# Mutating a minibinder against a phosphoribosyltransferase domain

A loop tyrosine marks one side of the binding site on this phosphoribosyltransferase domain-containing protein from an Acidobacteriota bacterium. A helix and a pair of arginines form the other. No experiment was performed, so every structure and effect on binding described here is a model's prediction.

Target sequence: MQEPPEKIYVDAQTLLVNSVKLARMVWANRFFPTVLVSVWRGGTVPGIAVDEFFQRHGQCLHHTVIKAQSYDGMERGKIGVELEGLEDIAADVEPGDRLLIIDDVFDTGHTMAAIMNEITSITGAGAPECRSAVVYYKPANNETEIEPSYYVVADDRWIVFPHEIIGLANEDLQCNRAELYAAALKD

Starting 64-residue binder: SDEGFSREELLIDAEILAPQIADRARRAGETDADKAVDAFVEELGNPPSDLYRDLKVQAVRALQ

Predicted structure:
């Protein structure tokens, strides 16, 4: 008999603090990005925190947001990822650039793998050094051959991020997000 | 480079990186902290020599 994975509810302050720690890890490793790429939607809060950290430390950088959307592939057993916003990277990237791709979670890894592959495809022989950073990594769920370059927490539990309400039952919101529930669902 | 980084900054940097180093080592079945740090450095780059020493100290603690 298999029990469902335990959920963890991450609050907004914890996500912010861990996002700054993520930036500190990248900086501590002496990787100094010239381009930040935040993955809409969940990657934008971490991406802002990372941007704030590097600019506070004097790093001049360009920050763009891309959208990645999963869909059922038409080919058996494949997960498709549609990407929007990478054309700005293709137009502006130079051989000496260093890219950091930022998301909140690396779960199956398909989104990150698709982004990394597309950057390689659109830049060709002039591919910049590109690394990935996520706040949360779920190594048991990884369906790809890559891992995130940087992560703050490795935890295979179901992570409920502070902005996520779409898939939560009212009981879960009442028990775990009482102030959010009152604000969002009260008459 | 190490030039311009305070001793306190280097210690904090090592403390921030050590948990990921330890986590990767555990999943790879590696229990030797020196080897865990060496693998991380091979994958993600060469840290300054003073940071490298601090990483090994902190990786011992994180692998406990």
């Amino acid at each position: 008999m298999q029990e469902p994975p335990e959920k963890i509810y991450v609050d907004a302050q914890t996500l912010l603090v861990n996002s700054v720690k993520l930036a500190r890890m990248v900086w501590a490793n002496r990787f100094f990005p010239t381009v930040l790429v935040s993955v809409w939607r969940g990657g934008t809060v971490p991406g802002i925190a990372v941007d704030e950290f590097f600019q506070r430390h004097g790093q001049c950088l360009h920050h763009t947001v891309i959208k990645a959307q999963s869909y059922d592939g038409m080919e058996r057993g494949k997960i498709g990822v549609e990407l929007e916003g990478l054309e700005d990277i293709a137009a502006d990237v130079e051989p000496g650039d260093r890219l950091l791709i930022i998301d909140d979670v690396f779960d199956t890894g398909h989104t990150m793998a698709a982004i990394m592959n597309e950057i390689t495809s659109i830049t060709g022989a002039g591919a910049p050094e590109c690394r990935s950073a996520v706040v949360y990594y779920k190594p048991a769920n990884n369906e790809t051959e890559i891992e995130p370059s940087y992560y703050v927490v490795a935890d295979d539990r179901w992570i409920v991020f502070p902005h996520e309400i779409i898939g939560l039952a009212n009981e879960d919101l009442q028990c775990n997000r009482a102030e959010l529930y009152a604000a969002a669902l009260k008459d | 480079s190490d030039e311009g980084f305070s001793r306190e900054e280097l210690l904090i940097d090592a403390e921030i990186l050590a948990p990921q180093i330890a986590d990767r080592a555990r999943r790879a079945g590696e229990t030797d902290a020196d080897k865990a740090v060496d693998a991380f450095v091979e994958e993600l780059g060469n840290p300054p020599s003073d940071l490298y020493r601090d990483l090994k100290v902190q990786a011992v603690r994180a692998l406990q």

The binder's first helix lay across the site. Its Asp13 paired with target Arg24 and Arg30, its Ile16 and Leu17 rested on the target helix, and its Gln20, Asp23, Arg24 and Arg27 met the loop carrying target Tyr151. Each step mutated the running best, initially this starting design.

## Step 1: Leu10Phe, Gln20Leu and Arg27Tyr

Phenylalanine in place of Leu10, leucine in place of Gln20 and tyrosine in place of Arg27, all in the first helix, were predicted to be severely damaging. No reliable bound structure emerged. Gln20 had hydrogen-bonded to the backbone of target Ser149 and Tyr151, which a leucine side chain cannot do, and Arg27 had formed a salt bridge with target Glu147, which requires a positive charge. Either loss could have contributed.

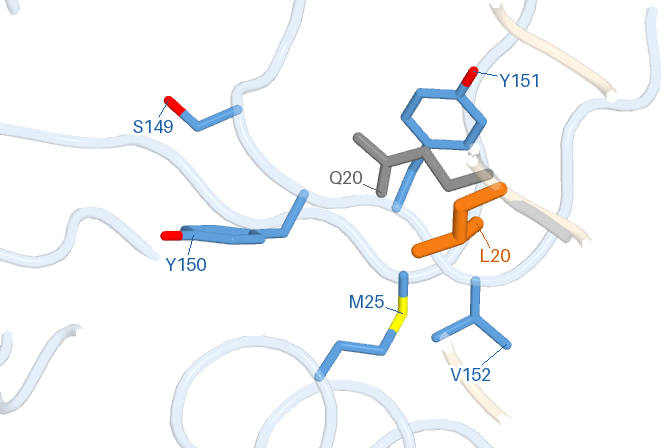
Leucine in place of Gln20, overlaid on the earlier pose near target Met25, Ser149, Tyr150 and Tyr151, with the old side chain gray, the new one orange and target residues blue. Dashes in these pictures mark polar contacts in a single prediction; the discussion ignores those that don't recur across predictions.

## Step 2: Asp23His, Leu51Gln and Asp54Asn

Histidine in place of Asp23, with glutamine in place of Leu51 and asparagine in place of Asp54 in the third helix, gave a far poorer predicted binder. Its placement on the target was again uncertain. Asp23 had hydrogen-bonded to target Tyr151, whereas Leu51 only grazed the target and Asp54 made no lasting contact, so position 23 was the likeliest cause.

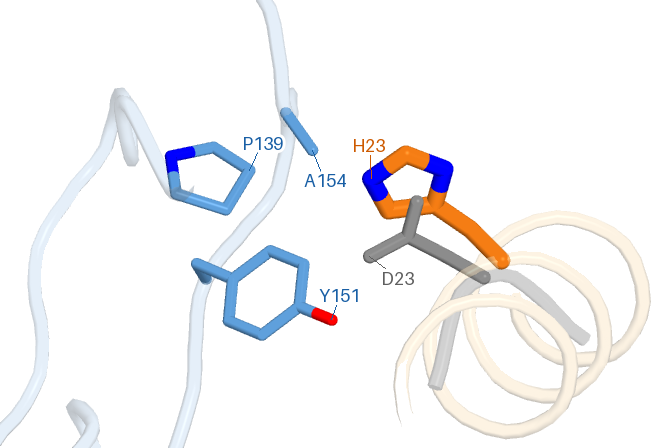
Histidine in place of Asp23, overlaid on the earlier pose near target Pro139, Tyr151 and Ala154.

## Step 3: Ile12Phe and Glu42Ala

Phenylalanine in place of Ile12 and alanine in place of Glu42, in the second helix, were predicted to improve binding. Like isoleucine, the phenylalanine lay against target Arg24, and an aromatic ring may suit arginine's flat, charged end better. Position 42 had no persistent contact, and binder Glu9 lost its backbone hydrogen bond to target Arg24. Neither mutation could be credited alone, and both entered the running best.

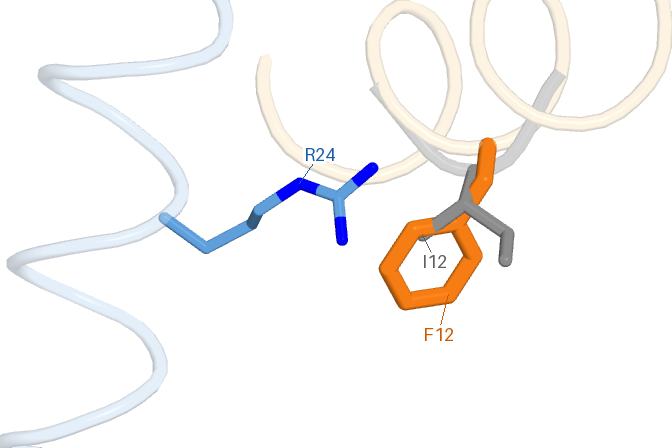
Phenylalanine in place of Ile12, beside target Arg24.

## Step 4: Ile16Met

Methionine in place of Ile16 was predicted to be tolerated, with little net effect. In the running best, isoleucine touched target Arg24 and Met25, and the longer methionine also reached target Lys21. Both nonpolar side chains apparently fitted this patch, and isoleucine stayed.

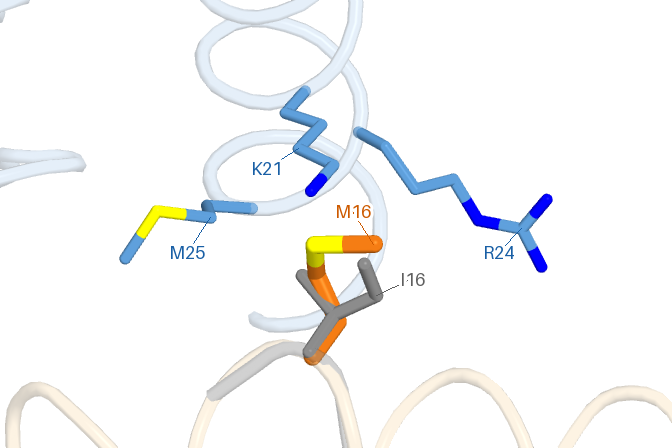
Methionine in place of Ile16, with target Lys21, Arg24 and Met25.

## Step 5: Asp23Ile

The predicted effect of isoleucine in place of Asp23 was strongly negative. Isoleucine still touched target Tyr151 but could not hydrogen-bond to it. Binder Gln20 also lost its bond to that tyrosine's backbone, and binder Arg24 its salt bridge with target Glu147. The aspartate therefore seemed to support a wider polar network.

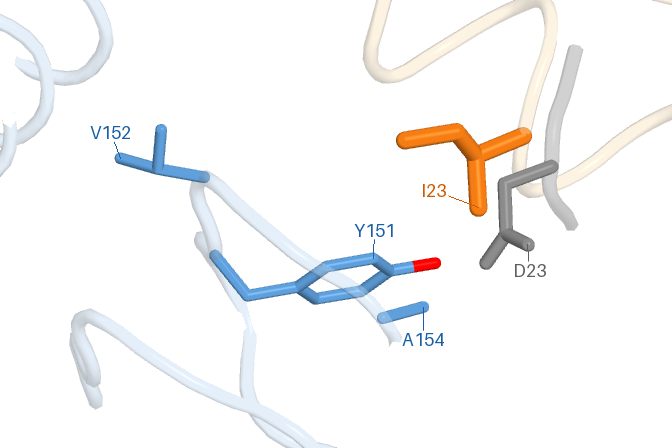
Isoleucine in place of Asp23, near target Tyr151, Val152 and Ala154.

## Step 6: Asp13Ala

Alanine in place of Asp13 was predicted to diminish binding sharply. Contact with target Ala28 survived, but the salt bridges to target Arg24 and Arg30 disappeared. This single mutation suggested that the arginines need a negatively charged partner here.

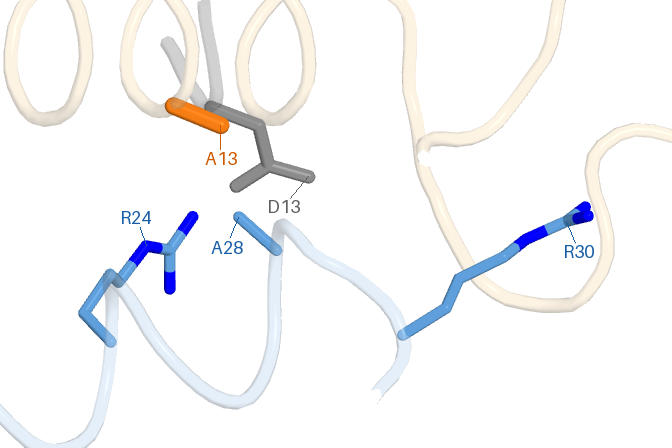
Alanine in place of Asp13, with target Arg24, Ala28 and Arg30.

## Step 7: Asp13Tyr, Asp23Leu and Arg27His

Tyrosine in place of Asp13, leucine in place of Asp23 and histidine in place of Arg27 were predicted to impair binding greatly. The complex could not be modelled with confidence. Both aspartates had already proved sensitive, and the shorter, largely neutral histidine was probably a poor partner for target Glu147.

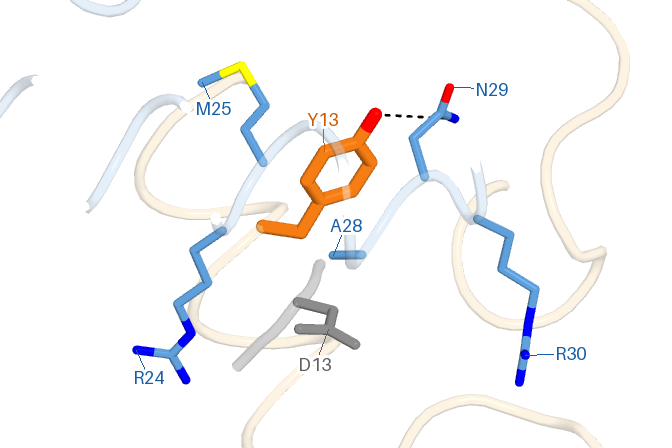
Tyrosine in place of Asp13, near target Arg24, Ala28 and Arg30.

## Step 8: Phe12Ile, Ile16Met and Asp23His

Isoleucine in place of Phe12, methionine in place of Ile16 and histidine in place of Asp23 made a much poorer predicted binder. Isoleucine only brushed target Arg24, while methionine preserved the packing at position 16. Histidine kept a hydrogen bond to target Tyr151 and reached target Ala154, but binder Arg27 lost its own bond to the tyrosine. Hydrogen bonding at position 23 may thus be insufficient without aspartate's size or charge, although the reversion at position 12 clouded the comparison.

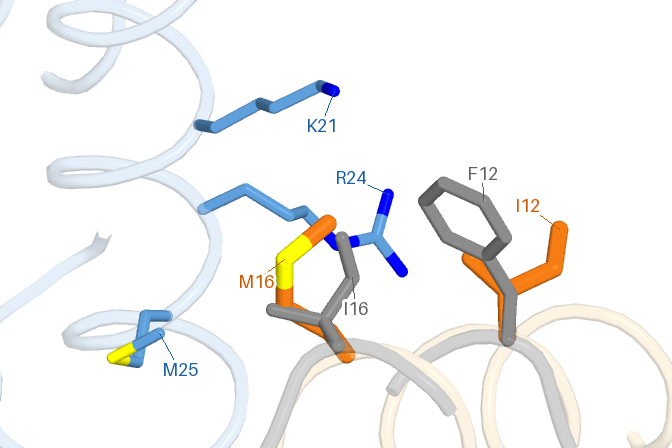
Methionine in place of Ile16 and isoleucine in place of Phe12, with target Lys21, Arg24 and Met25.

## Step 9: Ile16Met, Ala28Ser and Asp54Asn

Methionine in place of Ile16, serine in place of Ala28 and asparagine in place of Asp54 were predicted to be advantageous, and all were carried forward. Methionine again reached target Lys21, but that had brought no benefit on its own. Binder positions 28 and 54 made no sustained contact before or after, so the contacts left the gain unexplained.

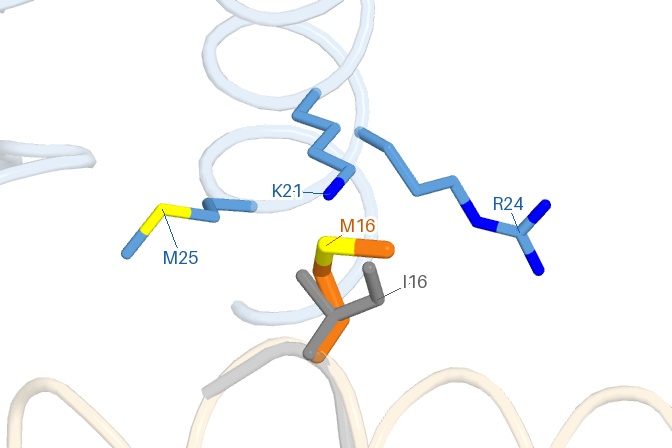
Methionine in place of Ile16, beside target Lys21, Arg24 and Met25.

## Step 10: Glu9Asn, Phe12Leu and Leu44Pro

Asparagine in place of Glu9, leucine in place of Phe12 and proline in place of Leu44 had a large negative predicted effect. Position 9 lost the hydrogen bond it had by then formed with target Trp27, and Leu12 scarcely met target Arg24. In the second helix, Leu44 had made a backbone hydrogen bond to target Arg131 and rested against target Ser149 and Tyr150. Proline, which tends to distort helices, kept only a glancing contact with Arg131. Any of these losses might have mattered.

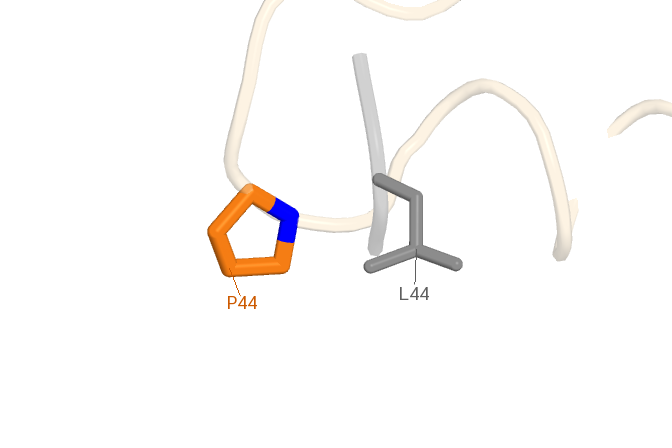
Proline in place of Leu44, with the old binder overlaid on the new pose and no target residue near enough to draw.

## Step 11: Phe5Tyr and Met16Ile

Tyrosine in place of Phe5, in the amino-terminal loop, and isoleucine in place of Met16 left predicted binding essentially unchanged. The tyrosine kept the packing against target Arg30 and added a hydrogen bond to it, while isoleucine gave up target Lys21. These changes were either minor or offsetting, and neither was retained.

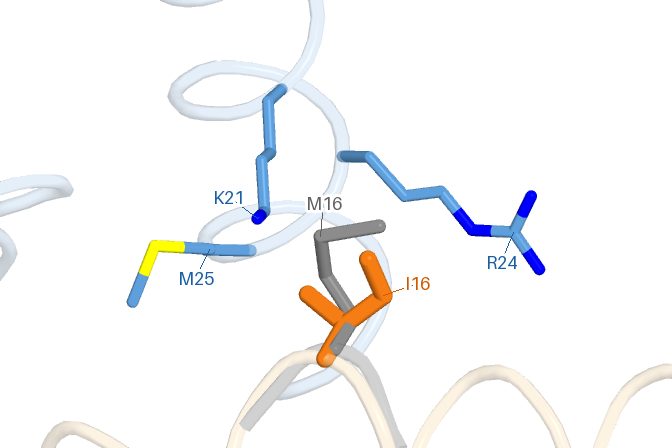
Isoleucine in place of Met16, with target Lys21, Arg24 and Met25.

## Step 12: Glu9Asp and Gln20Asn

Aspartate in place of Glu9 and asparagine in place of Gln20 were predicted to be highly damaging. Each shortened a side chain by one carbon. Asp9 lost the bond to target Trp27. Asn20 still bonded to the backbone of target Tyr151 but no longer reached Ser149 or Tyr150, and binder Arg24 lost its links to target Glu147 and Pro148. The right functional group apparently also needed the right reach.

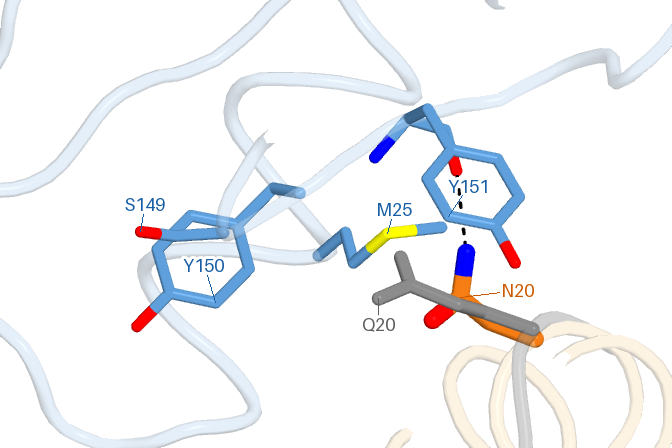
Asparagine in place of Gln20, with target Met25, Ser149, Tyr150 and Tyr151.

## Step 13: Lys56Met

Methionine in place of Lys56, in the third helix, was predicted to boost binding and joined the running best. Neither side chain made a lasting contact with the target. However, binder Tyr52, one turn away, gained a hydrogen bond to the backbone of target Ala28 and settled against target Arg30. The methionine may have acted indirectly, by adjusting how this helix sat.

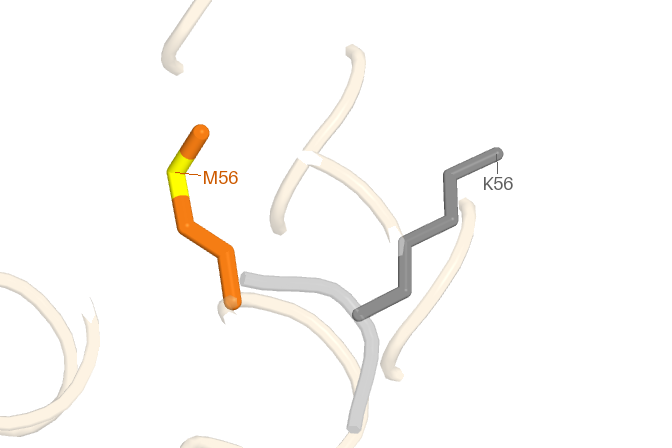
Methionine in place of Lys56, with no target residue close enough to draw.

## Step 14: Phe12Ser and Asp23Trp

Serine in place of Phe12 and tryptophan in place of Asp23 produced a far poorer predicted binder. Serine exchanged packing on target Arg24 for a hydrogen bond. Tryptophan lay against target Tyr151 and Ala154 without aspartate's hydrogen bond, and binder Gln20 lost hold of target Ser149 and Tyr150. As with the other replacements of Asp23, the neighboring network seemed to suffer.

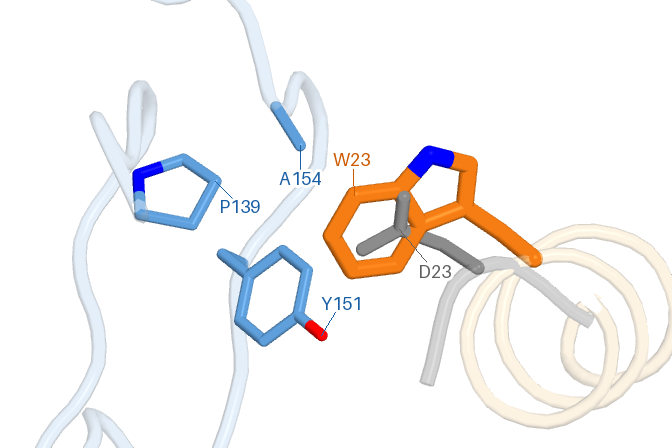
Tryptophan in place of Asp23, near target Pro139, Tyr151 and Ala154.

## Step 15: Leu10Asp and Phe12Trp

Aspartate in place of Leu10 and tryptophan in place of Phe12 were predicted to impair binding. Aspartate turned a marginal contact with target Arg30 into a salt bridge, and tryptophan still leaned on target Arg24. The contacts did not account for the decline, and both mutations were discarded.

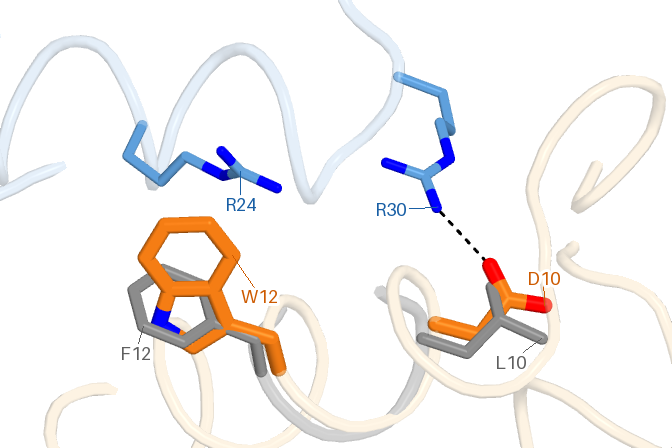
Tryptophan in place of Phe12 and aspartate in place of Leu10, with target Arg24 and Arg30.

## What the target wants from a binder

The best design came from step 13 and carried Phe12, Met16, Ser28, Ala42, Asn54 and Met56. It was a far better predicted binder than the starting design, with a confidently modelled interface.

Final sequence: SDEGFSREELLFDAEMLAPQIADRARRSGETDADKAVDAFVAELGNPPSDLYRNLMVQAVRALQ

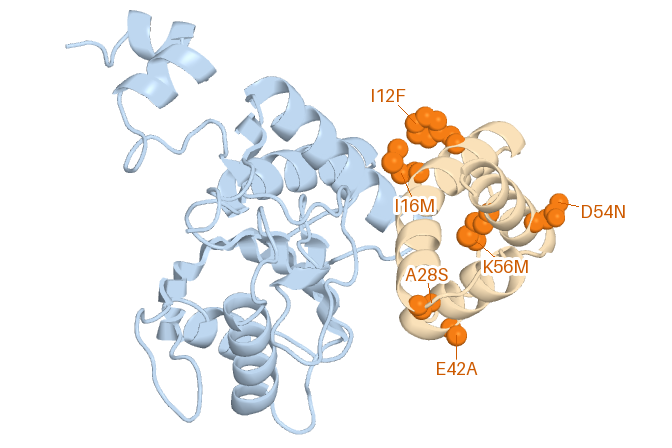
The final complex, with the target pale blue, the binder pale orange and side chains that differ from the start as orange spheres.

The predictions favored a precise polar network on the binder's first helix. Single mutations supported Asp13 opposite target Arg24 and Arg30, and Asp23 beside target Tyr151. Contacts and combined mutations also pointed to a full-length Gln20 for the target's loop backbone, and to binder Arg24 and Arg27 for target Glu147.

For packing, the predictions favored methionine or isoleucine at binder position 16 and, less certainly, phenylalanine at 12. Leu17, never varied, covered the target helix, while Phe5, Leu44 and Tyr52 extended the interface. Methionine at 56 helped from outside it.

The predictions argued against replacing either key aspartate, shortening Gln20 or putting proline at 44, though the last two were tried only alongside other mutations. An added hydrogen bond or salt bridge did not guarantee better predicted binding.